# Replacements in an antibody Fv against cytidine deaminase

The target was cytidine deaminase from Eubacteriales.

Target sequence: MTPEELIAAARKAQNNSYSPYSQFKVGAALLTDGGNIYTGVNVENASFGLTVCAERVAIFNAISNGEKDFSAIAITGDHKGYTYPCGACLQVLAEFSPQIKILLTDENDNYQEYYLKDLLPQLFSLENQEVNI

Starting Fv, with heavy (HC) and light (LC) chains each numbered sequentially: VH: EVQLQESGPSLVKPSQTLSLTCSVTGDSITKYLWNWIRKFPGNKLEYMGYIGKRGYTYYSPSLKSRISITRDTSKNQHYLQLNSVTSEDTATYYCASLKVSLEYLTEYWGQGTTLTVSS VL: DIVMTQSHKFMSTSVGHRVSITCKASQDISFLVAWYQQKPGQSPKLLIYWASYRNTGVPDRFTGSGSGTDFTLTISNVQSEDLADYFCQQMYNYPQTFGGGTKLEIK

Backbone model:
């Protein structure tokens, strides 16, 4: 599967977004090590703390189907500019696949490739829990 | 480079427990999902289960009551245990890692080890 | 479990000919199929994944096609070294089940 094909899966899923409050549709497509693809969309709530991002929906879908190891995730949005995962989504990805490749896309499906560690080092400095023993 | 080698007995009696070892060199076993697959004398392949990068396991439903997959990260080994074997468990057993990534996959197989279950 | 059916257990051909090996899934699995070659005395080798993607080092005479439930591995310009068992495997869910295999014989 090419980066473009994983992005296309995320873009197709995006149409099912429930985003009445932000009007910002987000799609995600998660490639597992076993070779399957799980999609997700953002599901908003009037209480924003209950909103679930597309990335976490895709991850929870994969986990519910018994897959816990991931190789790549693509993230799409319908607004101008690149769509970035939030810190909560990065932390959830790190729980299962800290070496995952992340495809960030713009409105035209141009993409940038990152490893999670490229985005996560700033979050690790905030959590600072690594060394006890 | 990553290399896999299965080891264990070539003969086990009915009702006993089969125990096989997959020894891994060249990288840490915690970076890969490790599958067990067997090939029966009739040339059929069966997916048995896996142990994931973080130690979670999956077992095929047909084997779930009898199978256990474990690992020892300090020895860089993972293990297959199959209880209450019968002659239907006679097969060549493989350990393998198959990781699908963007535009490529990583594939490692052991040589396989043949087990016979016989009185 | 998803059942993968290879309807031909044996196929025979000659060097330079074209052969097609089929695999049918018991449900729609999209393009999530892999093809393996296993030569006598060797471990399985991945040829094709996601229905049509060749693994690194696989000759371009091996092509995969299909989607949904019906999948085909085609070997064009068959060579004597293509004598092997060929298996499909679904990648859709666990257990990632295999087809029954097709033994290719070269005359």
């Amino acid at each position: 599967m090419t980066p473009e094909e994983l992005i296309a899966a995320a873009r197709k899923a995006q149409n099912n977004s429930y985003s009445p409050y932000s009007q910002f549709k987000v799609g995600a497509a998660l490639l597992t090590d076993g070779g399957n693809i799980y999609t997700g969309v953002n599901v908003e709530n009037a209480s924003f703390g209950l909103t679930v991002c597309a990335e976490r929906v895709a991850i929870f879908n994969a986990i519910s189907n018994g897959e816990k190891d991931f190789s790549a995730i693509a993230i799409t949005g319908d607004h101008k500019g690149y769509t970035y995962p939030c810190g909560a989504c990065l932390q959830v990805l790190a729980e299962f696949s800290p070496q995952i490749k992340i495809l960030l896309t713009d409105e035209n499906d141009n993409y940038q490739e990152y490893y999670l560690k490229d985005l996560l080092p700033q979050l690790f400095s905030l959590e600072n829990q690594e060394v006890n023993i | 480079e990553v290399q896999l080698q299965e080891s264990g007995p070539s003969l086990v009696k009915p009702s006993q427990t089969l125990s096989l070892t997959c020894s891994v060199t060249g990288d840490s076993i915690t970076k890969y999902l490790w599958n067990w697959i067997r090939k029966f004398p009739g040339n059929k392949l069966e997916y048995m289960g896996y142990i994931g990068k973080r130690g979670y396991t999956y077992y095929s439903p047909s084997l779930k009551s009898r199978i256990s997959i474990t690992r020892d990260t300090s020895k860089n080994q993972h293990y297959l245990q199959l209880n209450s074997v019968t002659s239907e468990d006679t097969a060549t057993y493989y350990c393998a890692s198959l990781k699908v990534s963007l535009e490529y996959l990583t594939e490692y197989w052991g040589q396989g080890t043949t087990l016979t279950v016989s009185s | 479990d998803i059942v993968m059916t290879q309807s031909h257990k044996f196929m025979s051909t000659s060097v330079g000919h074209r052969v097609s090996i089929t695999c049918k899934a018991s449900q729609d699995i999209s393009f999530l199929v892999a093809w393996y070659q296993q030569k006598p005395g060797q471990s399985p080798k991945l040829l094709i994944y996601w229905a049509s993607y060749r693994n690194t080092g696989v000759p371009d005479r091996f092509t995969g096609s299909g989607s949904g439930t019906d999948f085909t591995l085609t070997i064009s310009n068959v060579q004597s070294e293509d004598l092997a068992d060929y298996f499909c495997q679904q990648m859709y869910n666990y257990p990632q089940t295999f087809g029954g295999g097709t033994k290719l014989e070269i005359k």

All structures, and the binding outcomes drawn from them, were computed rather than measured.

## LC p.Tyr92Trp

Introducing LC p.Tyr92Trp left predicted affinity about unchanged. Both residues hydrogen-bonded to target Asn36 through their backbone, which may explain why the choice of ring mattered little. The starting design remained the incumbent, the best so far.

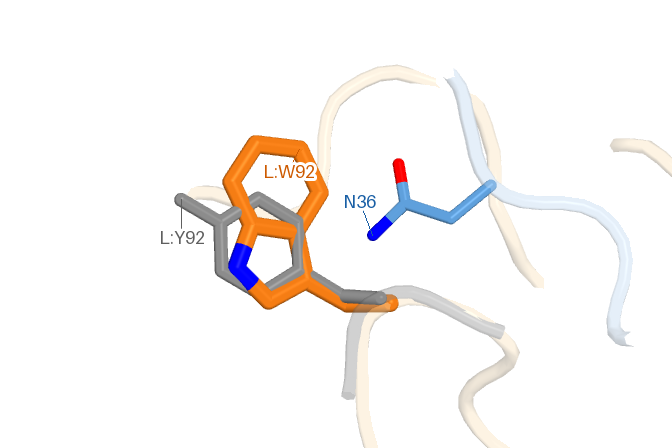
LC p.Tyr92Trp beside target Asn36, with the old side chain gray, the new one orange and the target blue. Dashes in these pictures mark polar contacts in a single prediction; the text follows the consensus of the predictions, so the two can differ.

## LC p.Gln96His

Once LC p.Gln96His was made, the predicted interaction was severely undermined. LC Gln96 had hydrogen-bonded to the backbone of target Gly34. A rigid ring may have been unable to reproduce that bond, though the mutant could not be placed reliably on the target.

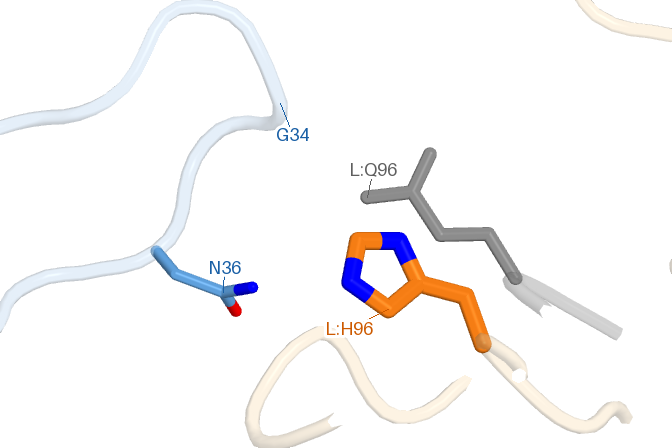
LC p.Gln96His with target Gly34 and Asn36.

## HC p.Leu33Arg

Predicted affinity following HC p.Leu33Arg turned out higher. In CDR-H1, leucine had only grazed target Asp69, whereas arginine formed salt bridges with target Glu67 and Asp69. A polar side chain apparently suited this acidic patch better. Although HC Arg54 lost its salt bridge to target Glu95, the mutant became the incumbent.

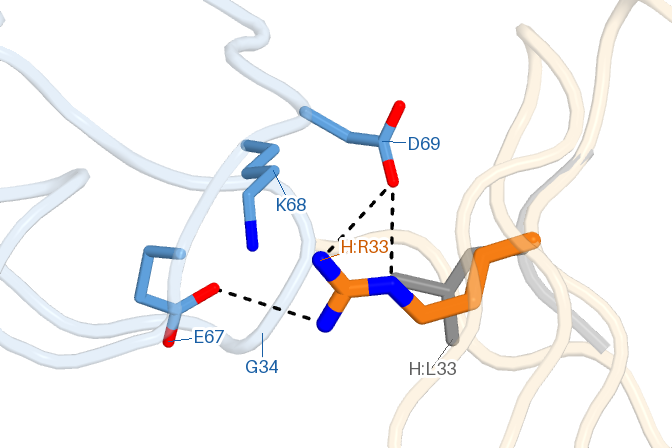
HC p.Leu33Arg with target Glu67, Lys68 and Asp69.

## HC p.Lys99His

Here HC p.Lys99His lowered predicted binding. The CDR-H3 lysine had rested against target Asp33, which the shorter histidine scarcely reached. New LC contacts with target Glu5 and Asn36 apparently did not compensate.

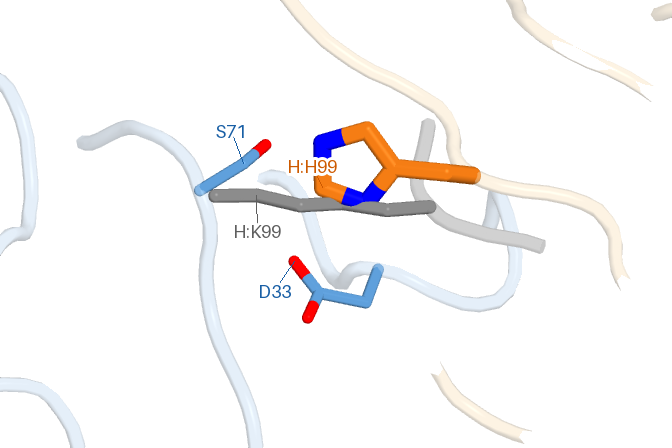
HC p.Lys99His with target Asp33 and Ser71.

## HC p.Arg33Gln

The HC p.Arg33Gln mutant was predicted to bind about as strongly as the incumbent. A hydrogen bond to target Asp69 replaced arginine's salt bridges, suggesting that a neutral polar group could serve as well as a charge. The incumbent kept its arginine.

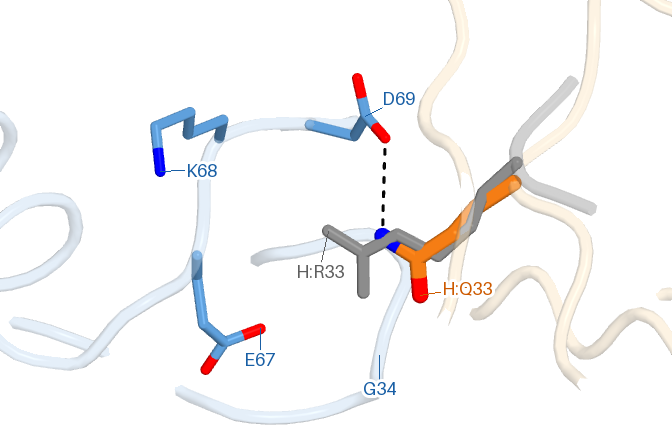
HC p.Arg33Gln with target Glu67, Lys68 and Asp69.

## LC p.Trp50Phe

With LC p.Trp50Phe, modelled binding came out far weaker than for the incumbent. The CDR-L2 tryptophan had lain against target Met1, Leu31 and Gly35 and hydrogen-bonded to the Gly35 backbone. Phenylalanine is smaller and lacks the indole NH, a plausible cause, although the mutant gave no trustworthy complex to inspect.

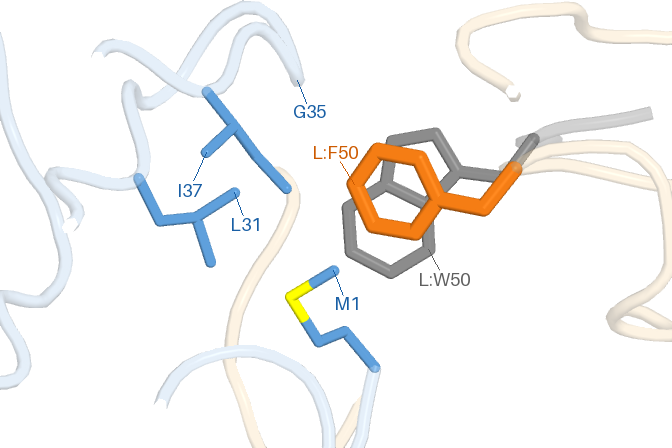
LC p.Trp50Phe with target Met1, Leu31 and Gly35.

## HC p.Glu103Ile

Introducing HC p.Glu103Ile sharply decreased predicted affinity. The CDR-H3 glutamate had touched target Pro3 and shared a backbone-to-backbone hydrogen bond with target Met1. Beta-branched isoleucine might have distorted the loop, but the mutant's placement was too uncertain to tell.

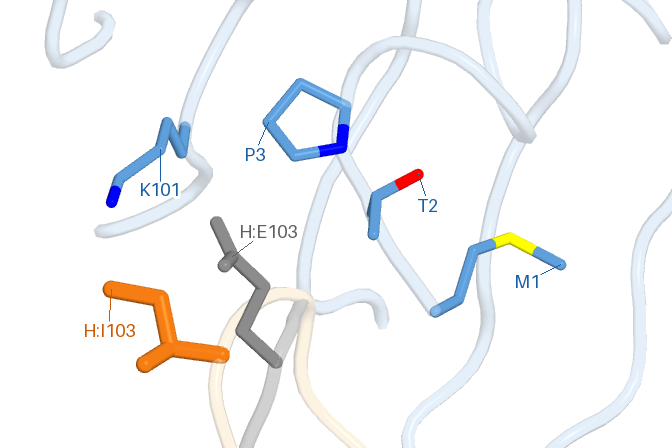
HC p.Glu103Ile with target Met1, Thr2 and Pro3.

## HC p.Arg33Tyr

Once HC p.Arg33Tyr was made, the modelled interaction was greatly weakened. Arginine had paired with target Glu67 and Asp69, while tyrosine yielded no dependable binding arrangement. Since neutral glutamine had been tolerated, the bulky ring was a likelier cause than the lost charge.

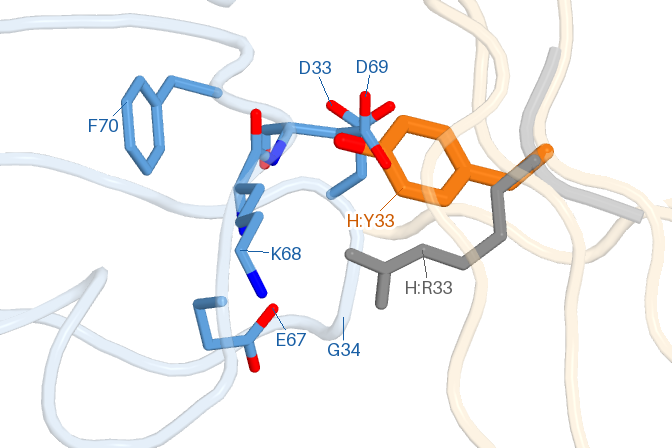
HC p.Arg33Tyr laid onto the incumbent's pose, with target Asp33, Glu67 and Asp69.

## HC p.Lys31Phe

Computed affinity following HC p.Lys31Phe was essentially unchanged. Neither side chain made a lasting contact with the target from this CDR-H1 position, and the lysine stayed.

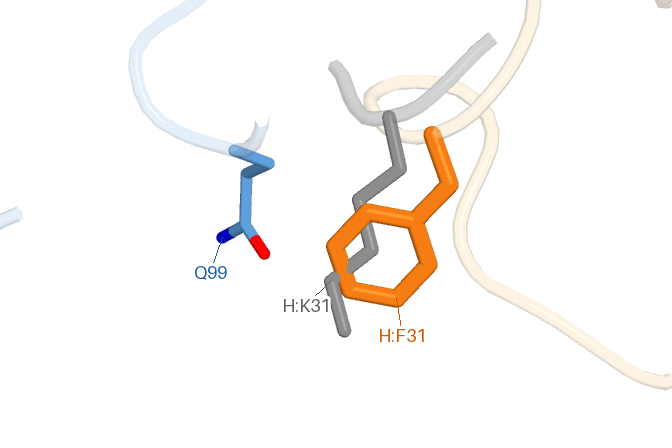
HC p.Lys31Phe with target Gln99.

## LC p.Tyr53His

Here LC p.Tyr53His raised predicted binding substantially, and the mutant became the incumbent. Like tyrosine, the CDR-L2 histidine sat against target Met1 and hydrogen-bonded to target Glu5, so its own contacts did not explain the gain.

Elsewhere, HC Arg33 settled against target Asp33, and HC Arg54 gained a salt bridge to target Asp69 and a hydrogen bond to the target Lys68 backbone. HC Lys99 lost its packing and HC Val100 its backbone bond with target Asp33, while HC Leu102 left target Leu6. The smaller ring may have let the Fv seat itself differently.

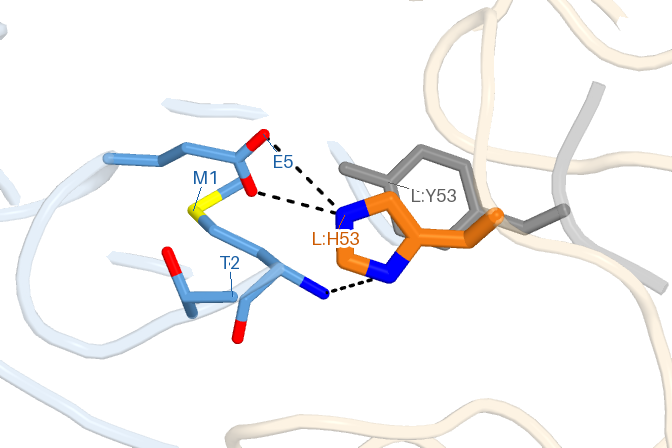
LC p.Tyr53His with target Met1, Thr2 and Glu5.

## HC p.Lys31Asn

The HC p.Lys31Asn mutant was predicted to bind about as well as the new incumbent, which stayed. Like lysine and phenylalanine, asparagine found no consistent partner on the target, suggesting that this position contributed little.

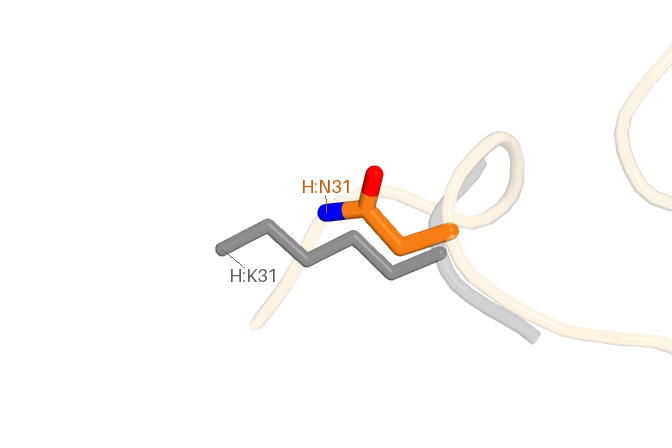
HC p.Lys31Asn, with no target residue near enough to draw.

## LC p.Gln96Asn

With LC p.Gln96Asn, predicted binding came out much weaker. The shorter amide lost the hydrogen bond to target Gly34 and only brushed target Asn36, while some HC packing against target Asp33 and Gly34 also disappeared. Together with the histidine result, this suggested a need for glutamine's reach and flexibility.

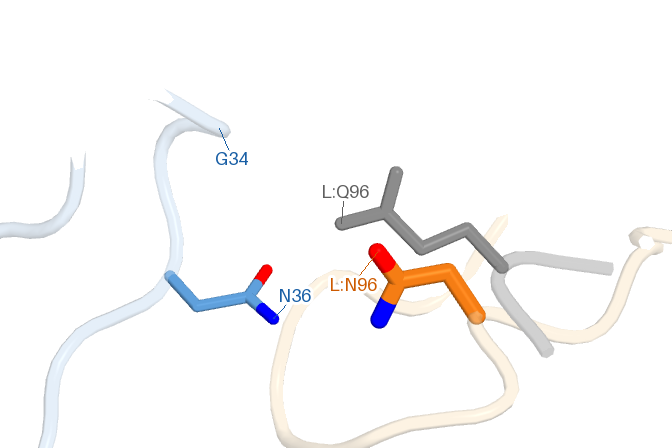
LC p.Gln96Asn with target Gly34 and Asn36.

## LC p.Tyr94Asp

Introducing LC p.Tyr94Asp greatly decreased computed affinity. The CDR-L3 tyrosine had both leaned on and hydrogen-bonded to target Glu67. Aspartate instead put a negative charge beside that carboxylate, probably turning an attraction into a repulsion.

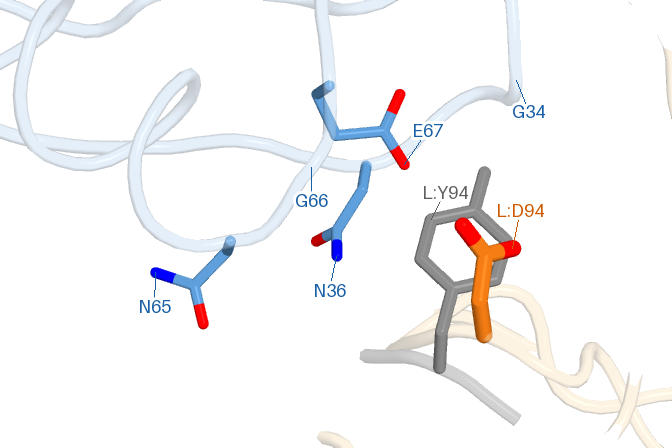
LC p.Tyr94Asp with target Asn65, Gly66 and Glu67.

## HC p.Tyr56Arg

Once HC p.Tyr56Arg was made, the predicted interaction was badly undermined. The CDR-H2 arginine kept tyrosine's packing against target Lys68 and added a salt bridge to target Glu95 and a hydrogen bond to its backbone. However, HC Arg54 lost its bonds to target Lys68, Asp69 and Phe96. The new contacts may have come at this neighbor's expense.

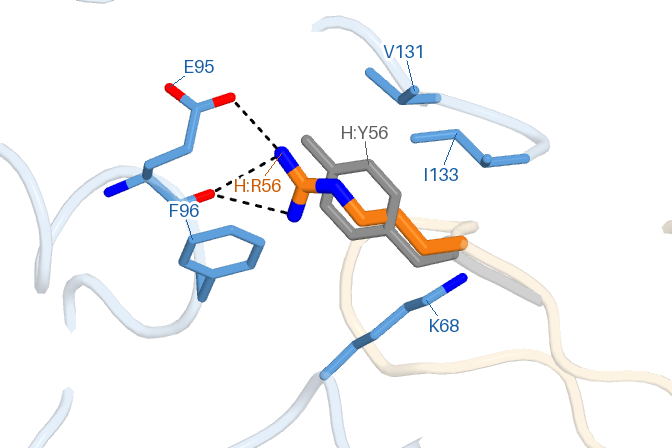
HC p.Tyr56Arg, the old binder laid onto the new pose, with target Lys68, Glu95 and Phe96.

## HC p.Gly52Pro

Modelled affinity following HC p.Gly52Pro turned out far lower. Glycine had made only glancing contact with target Asp69, while proline pressed against target Lys68. HC Arg54 lost the same bonds as in the previous mutant, perhaps because proline restricted the CDR-H2 backbone that positioned it.

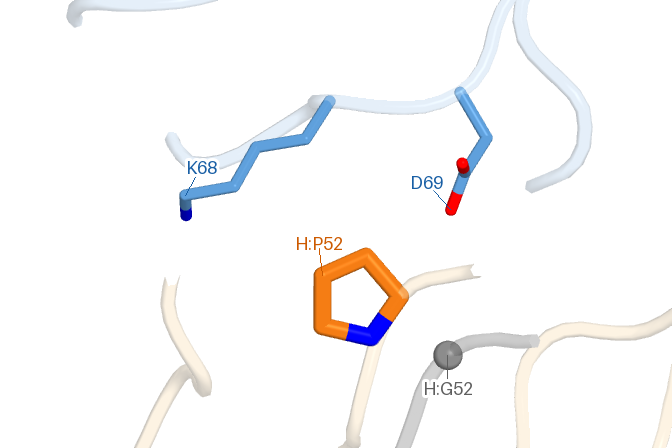
HC p.Gly52Pro with target Lys68 and Asp69.

## HC p.Arg54Trp

Here HC p.Arg54Trp lowered predicted binding steeply. Tryptophan kept the hydrogen bond to the target Phe96 backbone and shifted its packing to target Pro98, but lost the salt bridge to target Asp69 and the bond to the target Lys68 backbone. HC Arg33 picked up a bridge to that aspartate, apparently without making up for the loss.

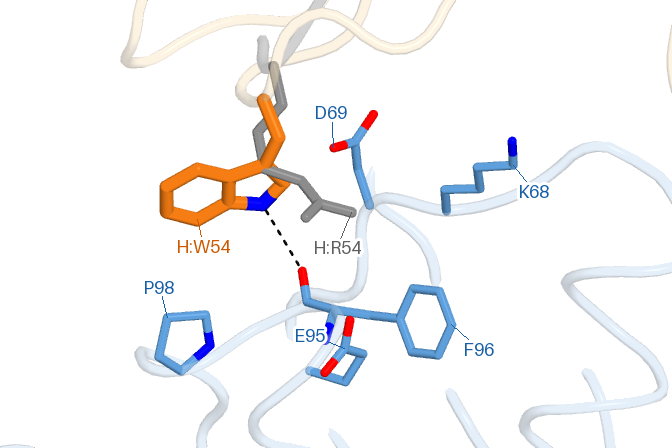
HC p.Arg54Trp with target Lys68, Asp69, Phe96 and Pro98.

## The final design: HC p.Leu33Arg/LC p.Tyr53His

The best design carried HC p.Leu33Arg/LC p.Tyr53His. It was predicted to bind far better than the starting Fv, with a confidently modelled interface.

Final sequence: VH: EVQLQESGPSLVKPSQTLSLTCSVTGDSITKYRWNWIRKFPGNKLEYMGYIGKRGYTYYSPSLKSRISITRDTSKNQHYLQLNSVTSEDTATYYCASLKVSLEYLTEYWGQGTTLTVSS VL: DIVMTQSHKFMSTSVGHRVSITCKASQDISFLVAWYQQKPGQSPKLLIYWASHRNTGVPDRFTGSGSGTDFTLTISNVQSEDLADYFCQQMYNYPQTFGGGTKLEIK

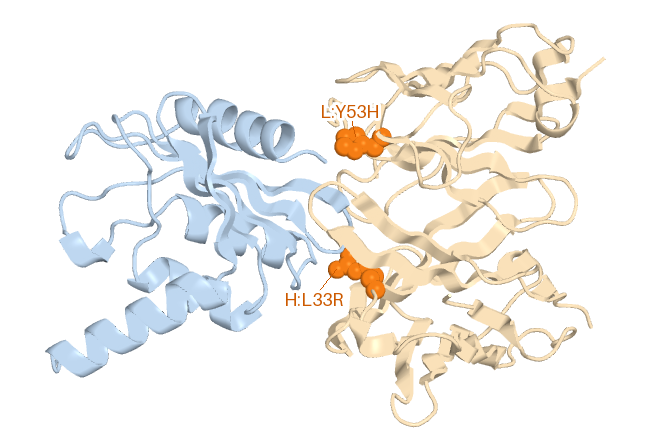
The final complex, with the target pale blue, the binder pale orange and the HC p.Leu33Arg/LC p.Tyr53His side chains as orange spheres.

## What this target wants from a binder

Around target Glu67 to Asp69, the predictions favored hydrogen-bond donors and well-placed positive charge: arginine or glutamine at HC 33, arginine at HC 54 and tyrosine at LC 94. They also favored keeping HC Gly52 and Tyr56, possibly to hold HC Arg54 in place.

At the target's N-terminus, they favored histidine at LC 53 and glutamate at HC 103. Along target Asp33 to Gly35, they preferred the reach of HC Lys99 and LC Gln96 and the broad, hydrogen-bonding ring of LC Trp50. HC Val100 and Leu102 supplied hydrophobic packing but were never varied, while HC 31 and LC 92 tolerated the replacements tried.

The predictions disfavored an acid beside target Glu67, a bulky ring at HC 33 or 54, and smaller side chains at LC 50 or 96. They also disfavored CDR-H2 replacements that added contacts of their own while disturbing those of HC Arg54.